# Shaping an antibody Fv against a bacterial ferredoxin domain

The starting design is an antibody Fv whose VH loops lie along a helical stretch of its target, a (2Fe-2S) ferredoxin domain-containing protein from Bacillota. VL sits against the start of that stretch and a neighbouring loop. All structures and binding effects described here come from computation, not measurement.

Target: MKIAICTGSKCTFYGSSHIIESLEDLQESMQTMEGIRDDFVLEIELLPCEGHCKGDEKVAPLVYVDGEAVPMATGPMIMERVLNEAMRID

Starting design: VH: QVQLVQSGAEVKKPGASVKVSCKASGYTSTSQVIHWVRQAPGQGLEWMGWIMFHNGLTNFAQIFQGRVTLTRDTSISTAYMDLNRLKSDDTAVYYCARPLQEYVGSTRIPEAVWGAGTTVTVSS VL: DIQMTQSPSSLSASVGDRVTITCQASQDIGTSVNWYQQQPGKAPKLLIYDTSKLVTGVPSRFSGSGSGTDFTFTISSLQPEDIGTYYCQQIYKGETFGGGTKLEIK

Modelled complex:
Amino acid sequence: MKIAICTGSKCTFYGSSHIIESLEDLQESMQTMEGIRDDFVLEIELLPCEGHCKGDEKVAPLVYVDGEAVPMATGPMIMERVLNEAMRID
Amino acid sequence: QVQLVQSGAEVKKPGASVKVSCKASGYTSTSQVIHWVRQAPGQGLEWMGWIMFHNGLTNFAQIFQGRVTLTRDTSISTAYMDLNRLKSDDTAVYYCARPLQEYVGSTRIPEAVWGAGTTVTVSS
Amino acid sequence: DIQMTQSPSSLSASVGDRVTITCQASQDIGTSVNWYQQQPGKAPKLLIYDTSKLVTGVPSRFSGSGSGTDFTFTISSLQPEDIGTYYCQQIYKGETFGGGTKLEIK
Repeated sequence: MKIAICTGSKCTFYGSSHIIESLEDLQESMQTMEGIRDDFVLEIELLPCEGHCKGDEKVAPLVYVDGEAVPMATGPMIMERVLNEAMRID
Repeated sequence: QVQLVQSGAEVKKPGASVKVSCKASGYTSTSQVIHWVRQAPGQGLEWMGWIMFHNGLTNFAQIFQGRVTLTRDTSISTAYMDLNRLKSDDTAVYYCARPLQEYVGSTRIPEAVWGAGTTVTVSS
Repeated sequence: DIQMTQSPSSLSASVGDRVTITCQASQDIGTSVNWYQQQPGKAPKLLIYDTSKLVTGVPSRFSGSGSGTDFTFTISSLQPEDIGTYYCQQIYKGETFGGGTKLEIK
């Protein structure tokens, strides 16, 4: 699972730094958490701003979950997506 | 309340370096971002860059790349701005600022804080 | 780089006057504009963020509007304590301040 987080000034102003910290803390916590799939890998990538959040405050902060854009992202929102995938039973 | 406390005034010669500190006191979080802005005598505000506290990620204004270094020490809630190869036109008041958005848990709290500034004088 | 052209560079007005300051961005920046007040001898203070949102505790006589490239800051009824220099700031890509508007009271 790959999470890419915009680190442009606008996204940073709207709290991307909190999302980054939350995911890094979650990644560390999952090392000792029960119920995590053996094959689960979380990759966190920090991206420069690509301009996708321009023109509307309702886009920032922008996060991509496996390439899917998630506008107005929050730490809890993205952590839920990660845990749902990490604990998914096929 | 959050306060940003900056180090004292500095007098430097051309070619030297200066390190300005900015300590966050009161409620603080490692997700905070510290901006650096300077103002030459009688002139406007000039953005220098920012640093994210938790991971040390930085962004700089193009004109300062290669001359400015931003660092932090999370154990004492302090950010640092180093400017090297000082010139007389680097004489300015240097401000640190925390932008509007701060988090307490998952709740966004709008708060903007500026330090009082650090005067750096560069003279031959 | 995104340039912010601020007008006027200085302004003199009487208590009670409506004051208008403008900024023009060199490209479309949506609503990514902040406004600051700097009183003499003091650090800048954020008044307005995201073009029109008033910071908590800032008097309601201050307002902002605009989008894209053209932005306006307004003081509806000038007070003696409003003396100082006002700056716009873009945060769309990097950060850029306008040149400032020095406001004097007659």

Numbering is sequential along each chain. Binder residues carry VH or VL, and unprefixed residues are the target's. Each mutant is compared with the parent, the best design so far.

VH Met52 lies against Thr7, Thr12, Ser17 and Ile20, while VH Pro99, VH Leu100 and VL Ile91 gather around Phe13. VL Ser32 and the backbone of VL Ile91 hydrogen-bond to Lys10.

## The helical face and its borders

VH Ser31 touches His18 and Glu21 and bonds through its backbone to Ser17 and Glu21, while VH Arg108 rests on Tyr14. What does VH S31K + VH R108Y do?

Result: Predicted binding is essentially unchanged, and the parent stays. The lysine keeps only the Ser17 bond, and the tyrosine moves to Gly15, His18 and Thr74. Gains and losses may cancel.

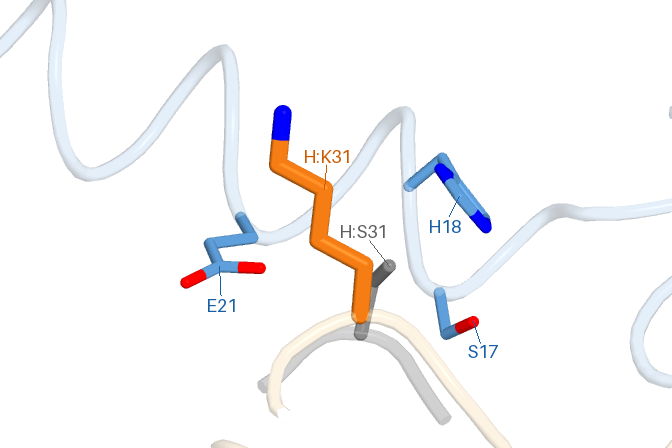
VH S31K beside Ser17, His18 and Glu21, with the old side chain gray, the new one orange and target residues blue. These views use one predicted model apiece and draw its polar contacts as dashes; the description keeps to bonds found in a majority of the models.

VH Asn59 grazes Ser9, and VL Asp50 sits against the like-charged Glu57. How does VH N59D + VL D50T fare?

Result: It is predicted to diminish binding. The mutant cannot be placed reliably on the target, so contacts offer no explanation.

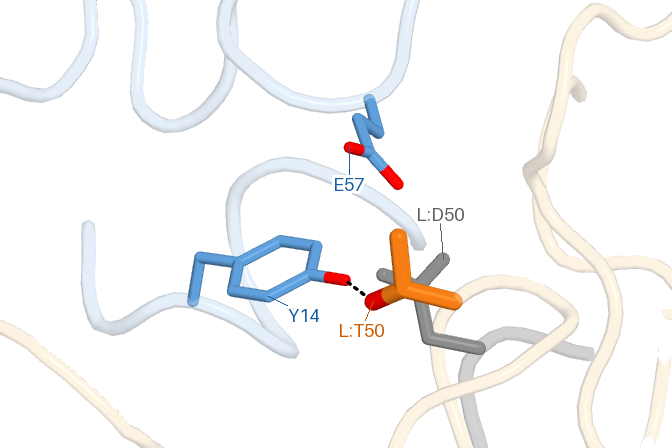
VL D50T with Tyr14 and Glu57.

VH Trp50 hydrogen-bonds to Ser9, and VH Arg108 lies on Tyr14. What follows from VH W50L + VH R108V?

Result: This pair is predicted to diminish binding, again leaving the pose uncertain. Shrinking two large side chains may remove needed support.

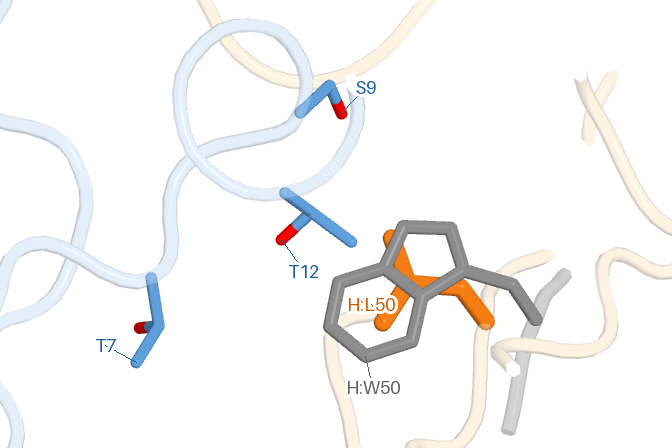
VH W50L with Thr7, Ser9 and Thr12.

Neither VH Gln32 nor VL Lys93 holds a steady target contact. What about VH Q32A + VL K93G?

Result: The mutant is predicted to boost binding and becomes the parent. The glycine only brushes Ser9, the alanine makes no lasting contact, and VH Trp50 loses its Ser9 bond. Contacts do not explain the gain; the loops may simply settle more easily.

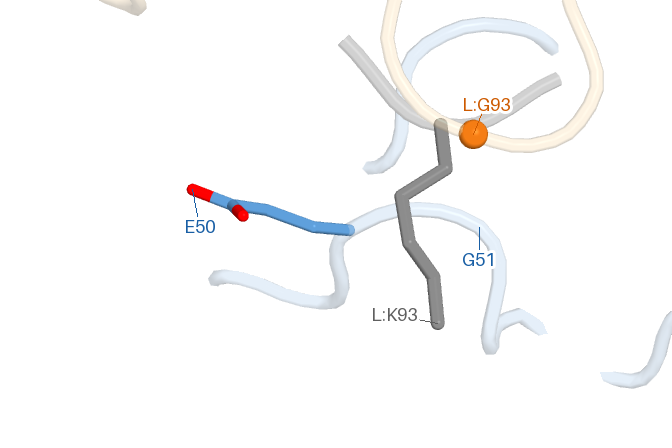
VL K93G with Glu50 and Gly51.

VH Ala32 stays clear of the target, and VH Leu100 touches Phe13 in the starting design. How does VH A32P + VH L100D compare?

Result: Predicted binding holds level, so neither edit is kept. Neither new residue engages the target, suggesting that the leucine's contact is dispensable.

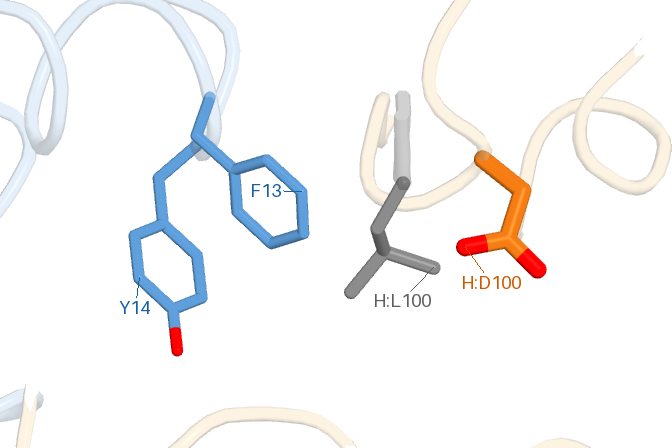
VH L100D with Phe13 and Tyr14.

VH Ser31 bonds to Ser17 and Glu21 and touches His18, while VH Pro110 has no stable contact. What does VH S31G + VH P110I bring?

Result: It is predicted to boost binding, and both edits carry forward. Glycine preserves both backbone bonds, isoleucine settles against Phe13 and Tyr14, and VH Arg108 gains a bond to Ala60's backbone. Hydrophobic cover for the two rings plausibly helps, though the edits' shares cannot be separated.

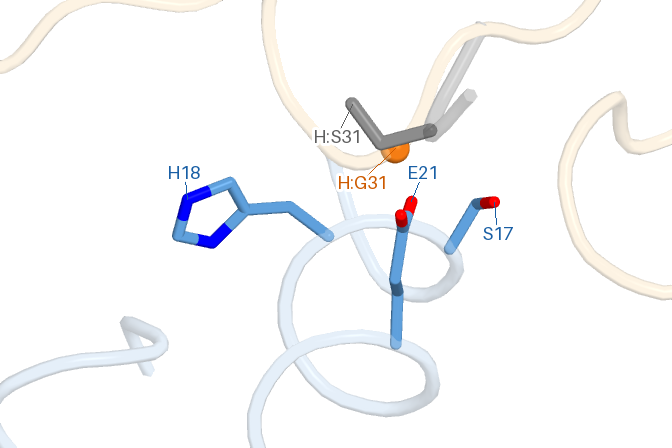
VH S31G with Ser17, His18 and Glu21.

## The aromatic patch and the helix flanks

VH Leu57 rests on Thr7, and VH Asn59 skims Ser9. What happens with VH L57Y + VH N59L?

Result: These edits are predicted to diminish binding. The tyrosine meets Pro48 instead of Thr7, and the new leucine meets Glu50. Placing a nonpolar group beside a carboxylate may be a poor trade.

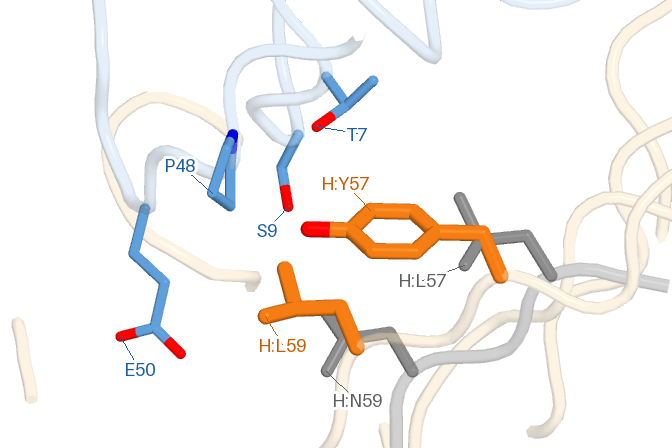
VH L57Y + VH N59L with Thr7, Ser9, Pro48 and Glu50.

VH Arg108 touches Tyr14 and bonds to the backbone of Glu57 and Ala60, while VH Ile110 covers Phe13 and Tyr14. How does VH R108V + VH I110Q do?

Result: The mutant is predicted to diminish binding. Both positions disengage, and VH Gln101 loses its hold on Phe13 and Tyr14. Valine is probably too short, and glutamine too polar for the rings.

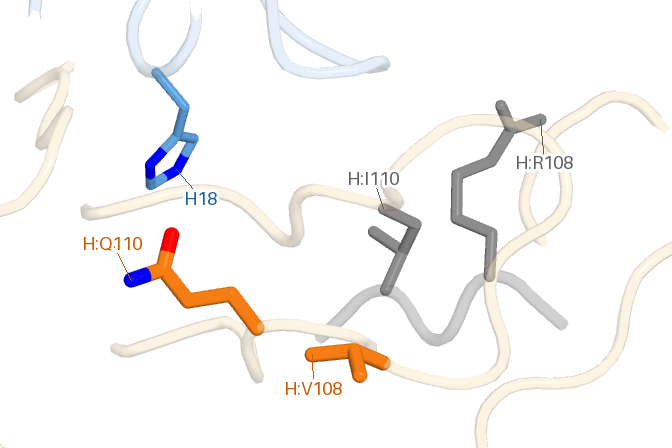
VH R108V + VH I110Q with His18, the old binder laid onto the new pose.

VH Gly31 bonds to Ser17 and Glu21, and VL Tyr92 leans on Lys54. What is the effect of VH G31A + VL Y92F?

Result: The pair is predicted to diminish binding. Alanine keeps both bonds and adds contact with His18 and Glu21, while phenylalanine still meets Lys54. Neighbouring VH Thr30 trades its packing for a hydrogen bond, but no clear cause emerges.

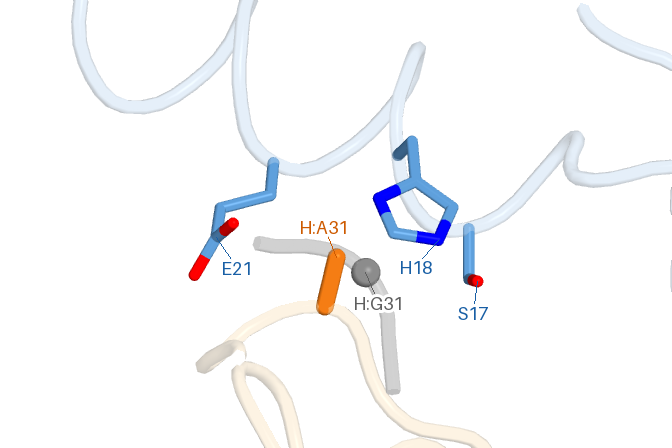
VH G31A with Ser17, His18 and Glu21.

VH Thr30 lies against His18 and Glu21, and VH Ile110 against Phe13 and Tyr14. Where does VH T30R + VH I110F lead?

Result: It is predicted to diminish binding sharply. Arginine forms salt bridges with Glu21 and Asp25, but phenylalanine loses contact with both rings. Exposed salt bridges compete with water and may not repay the lost packing.

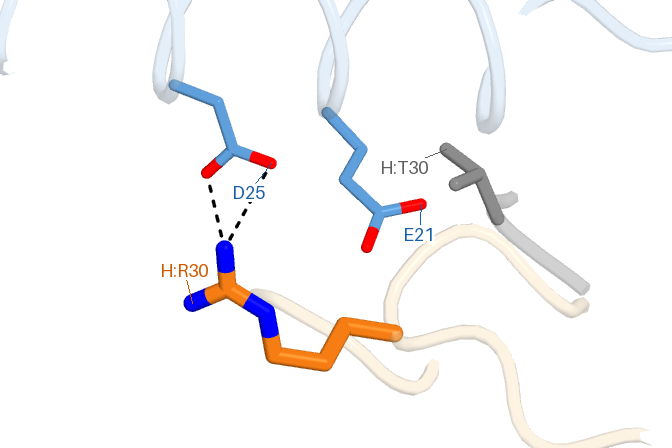
VH T30R with Glu21 and Asp25, the old binder laid onto the new pose.

## The VL side and CDR-H3

VH Ile109 has no steady target contact, while VL Lys53 forms a salt bridge with Glu57. What does VH I109K + VL K53I do?

Result: This mutant is predicted to boost binding and becomes the parent. Neither new residue engages the target, and the salt bridge disappears. However, VH Gln101 gains a bond to His18 and VL Tyr49 reaches Phe13, so the benefit may be indirect.

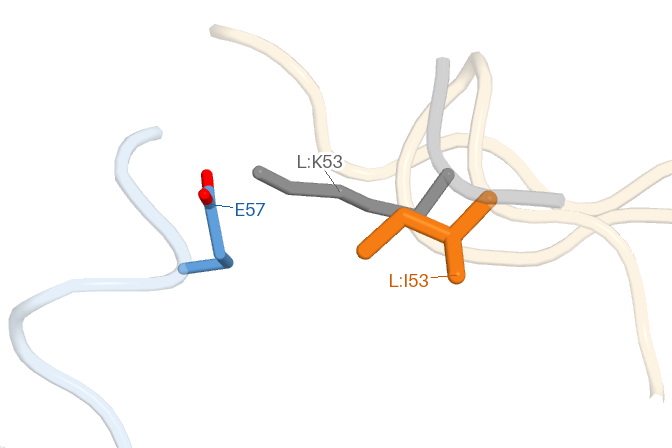
VL K53I with Glu57.

In this parent, neither VH Gly105 nor VL Ser52 touches the target consistently. How does VH G105D + VL S52D fare?

Result: It is predicted to diminish binding. VL Asp52 pairs with Lys58, but VH Gln101 lets go of Phe13, Tyr14 and Gly15. Replacing the glycine may reshape CDR-H3.

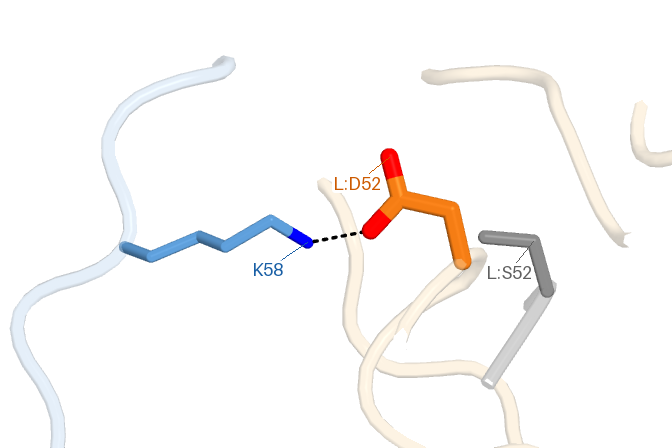
VL S52D with Lys58.

VH Arg108 touches Tyr14 and bonds to Ala60, while VL Thr51 makes no regular contact. What comes of VH R108L + VL T51A?

Result: Predicted binding is about the same, and the parent stands. Leucine gives up the Ala60 bond but still reaches Tyr14, suggesting that reach matters more here than charge.

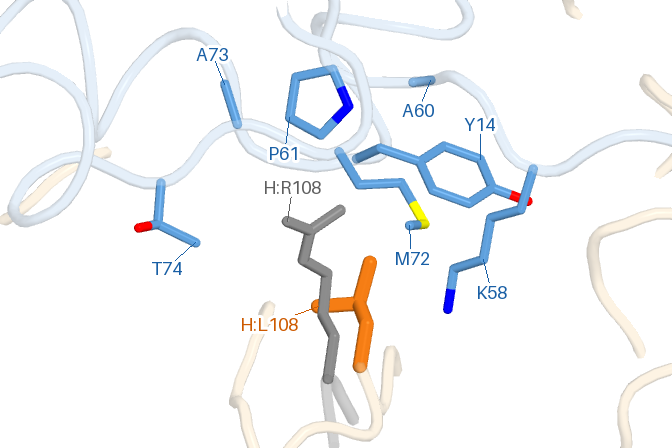
VH R108L with Tyr14, Lys58, Ala60, Pro61, Met72, Ala73 and Thr74.

VH Leu57 sits on Thr7, and the backbone of VL Gly94 bonds to Ser9. What about VH L57V + VL G94L?

Result: The edits are predicted to diminish binding. Valine leaves Thr7 and only grazes Leu46, the Ser9 bond shifts to VL Gly93, and VH Met52 loses Thr12. Packing around Thr7 and Thr12 seems to loosen.

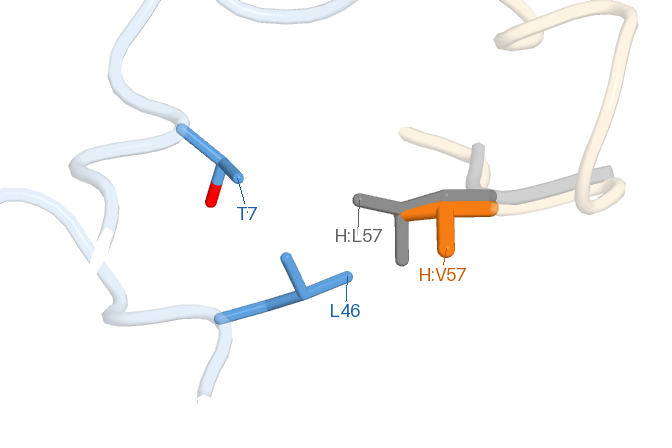
VH L57V with Thr7 and Leu46.

VH Gln101 bonds to His18 and Phe13's backbone while lying along Tyr14 and Gly15, and VL Tyr92 touches Lys54. How does VH Q101T + VL Y92W compare?

Result: It is predicted to diminish binding. Tryptophan keeps the Lys54 contact, but threonine makes neither hydrogen bond, probably because it is too short.

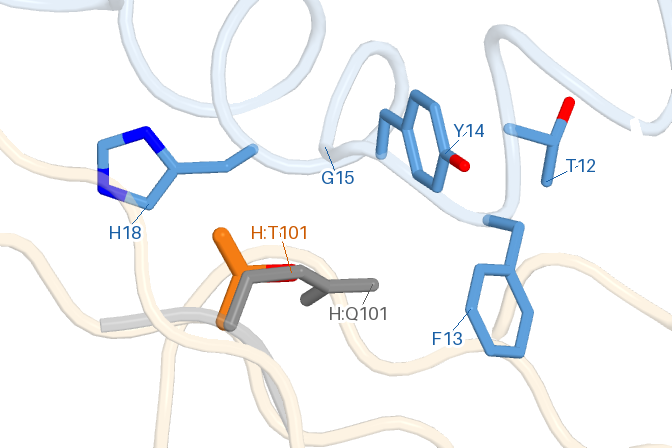
VH Q101T with Thr12, Phe13, Tyr14, Gly15 and His18.

VH Tyr103 rests on Thr74, and VL Gly30 brushes Gly55. What follows from VH Y103L + VL G30D?

Result: Predicted binding barely moves, and the parent is retained. Leucine still meets Thr74, so a ring appears unnecessary, while the aspartate only skims Lys10 and Gly55.

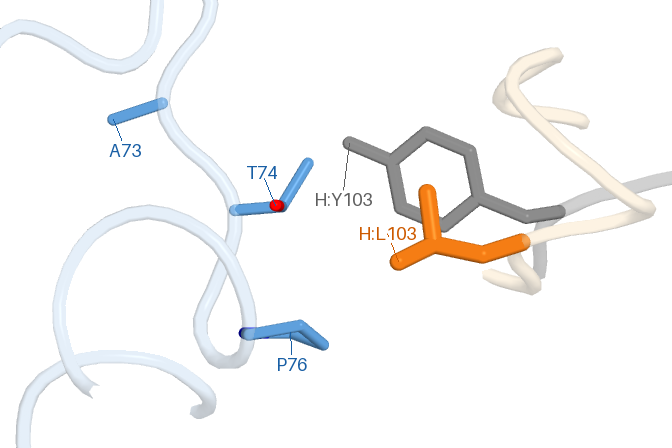
VH Y103L with Ala73, Thr74 and Pro76.

VH Gly31 bonds to Ser17 and Glu21, and VL Ser32 to Lys10. What does VH G31L + VL S32T do?

Result: The mutant is predicted to diminish binding greatly. The new residues touch His18 and Lys10, respectively, but those hydrogen bonds vanish, as does the salt bridge from VL Asp50 to Lys10. Two polar anchors probably suffer together. Bulk at VH 31 is an incomplete explanation, since lysine was tolerated in another pairing.

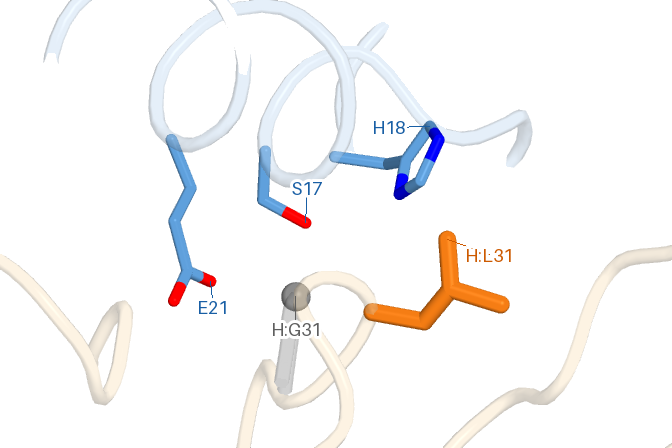
VH G31L with Ser17, His18 and Glu21.

## What the target wants

The best design carries VH S31G + VH Q32A + VH I109K + VH P110I + VL K53I + VL K93G. It is predicted to bind far better than the start, with moderate confidence in the modelled interface.

Final design: VH: QVQLVQSGAEVKKPGASVKVSCKASGYTSTGAVIHWVRQAPGQGLEWMGWIMFHNGLTNFAQIFQGRVTLTRDTSISTAYMDLNRLKSDDTAVYYCARPLQEYVGSTRKIEAVWGAGTTVTVSS VL: DIQMTQSPSSLSASVGDRVTITCQASQDIGTSVNWYQQQPGKAPKLLIYDTSILVTGVPSRFSGSGSGTDFTFTISSLQPEDIGTYYCQQIYGGETFGGGTKLEIK

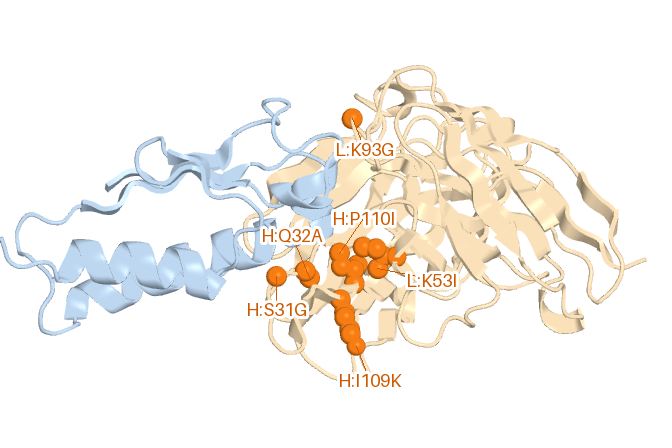
The whole final complex, with the target pale blue, the binder pale orange and side chains that differ from the start as orange spheres.

Although paired edits leave individual contributions uncertain, the predictions favor hydrophobic cover for Phe13 and Tyr14, supplied by VH Ile110 with VH Pro99, VL Tyr49 and VL Ile91. VH 108 suits a side chain with reach, such as arginine or leucine. Around Thr7 and Thr12, they favor keeping VH Trp50, VH Met52 and VH Leu57.

The favored polar anchors are VH Gly31's backbone at Ser17 and Glu21, VH Gln101 bridging Phe13 and His18, VL Ser32 and VL Asp50 at Lys10, and VL Gly94's backbone at Ser9.

The predictions argue against glutamine or phenylalanine at VH 110, valine at VH 108, shortening VH Gln101, and replacing VH Gly31 or VL Tyr92 in the combinations tried. They give little reason to chase peripheral salt bridges at the expense of central packing and hydrogen bonds.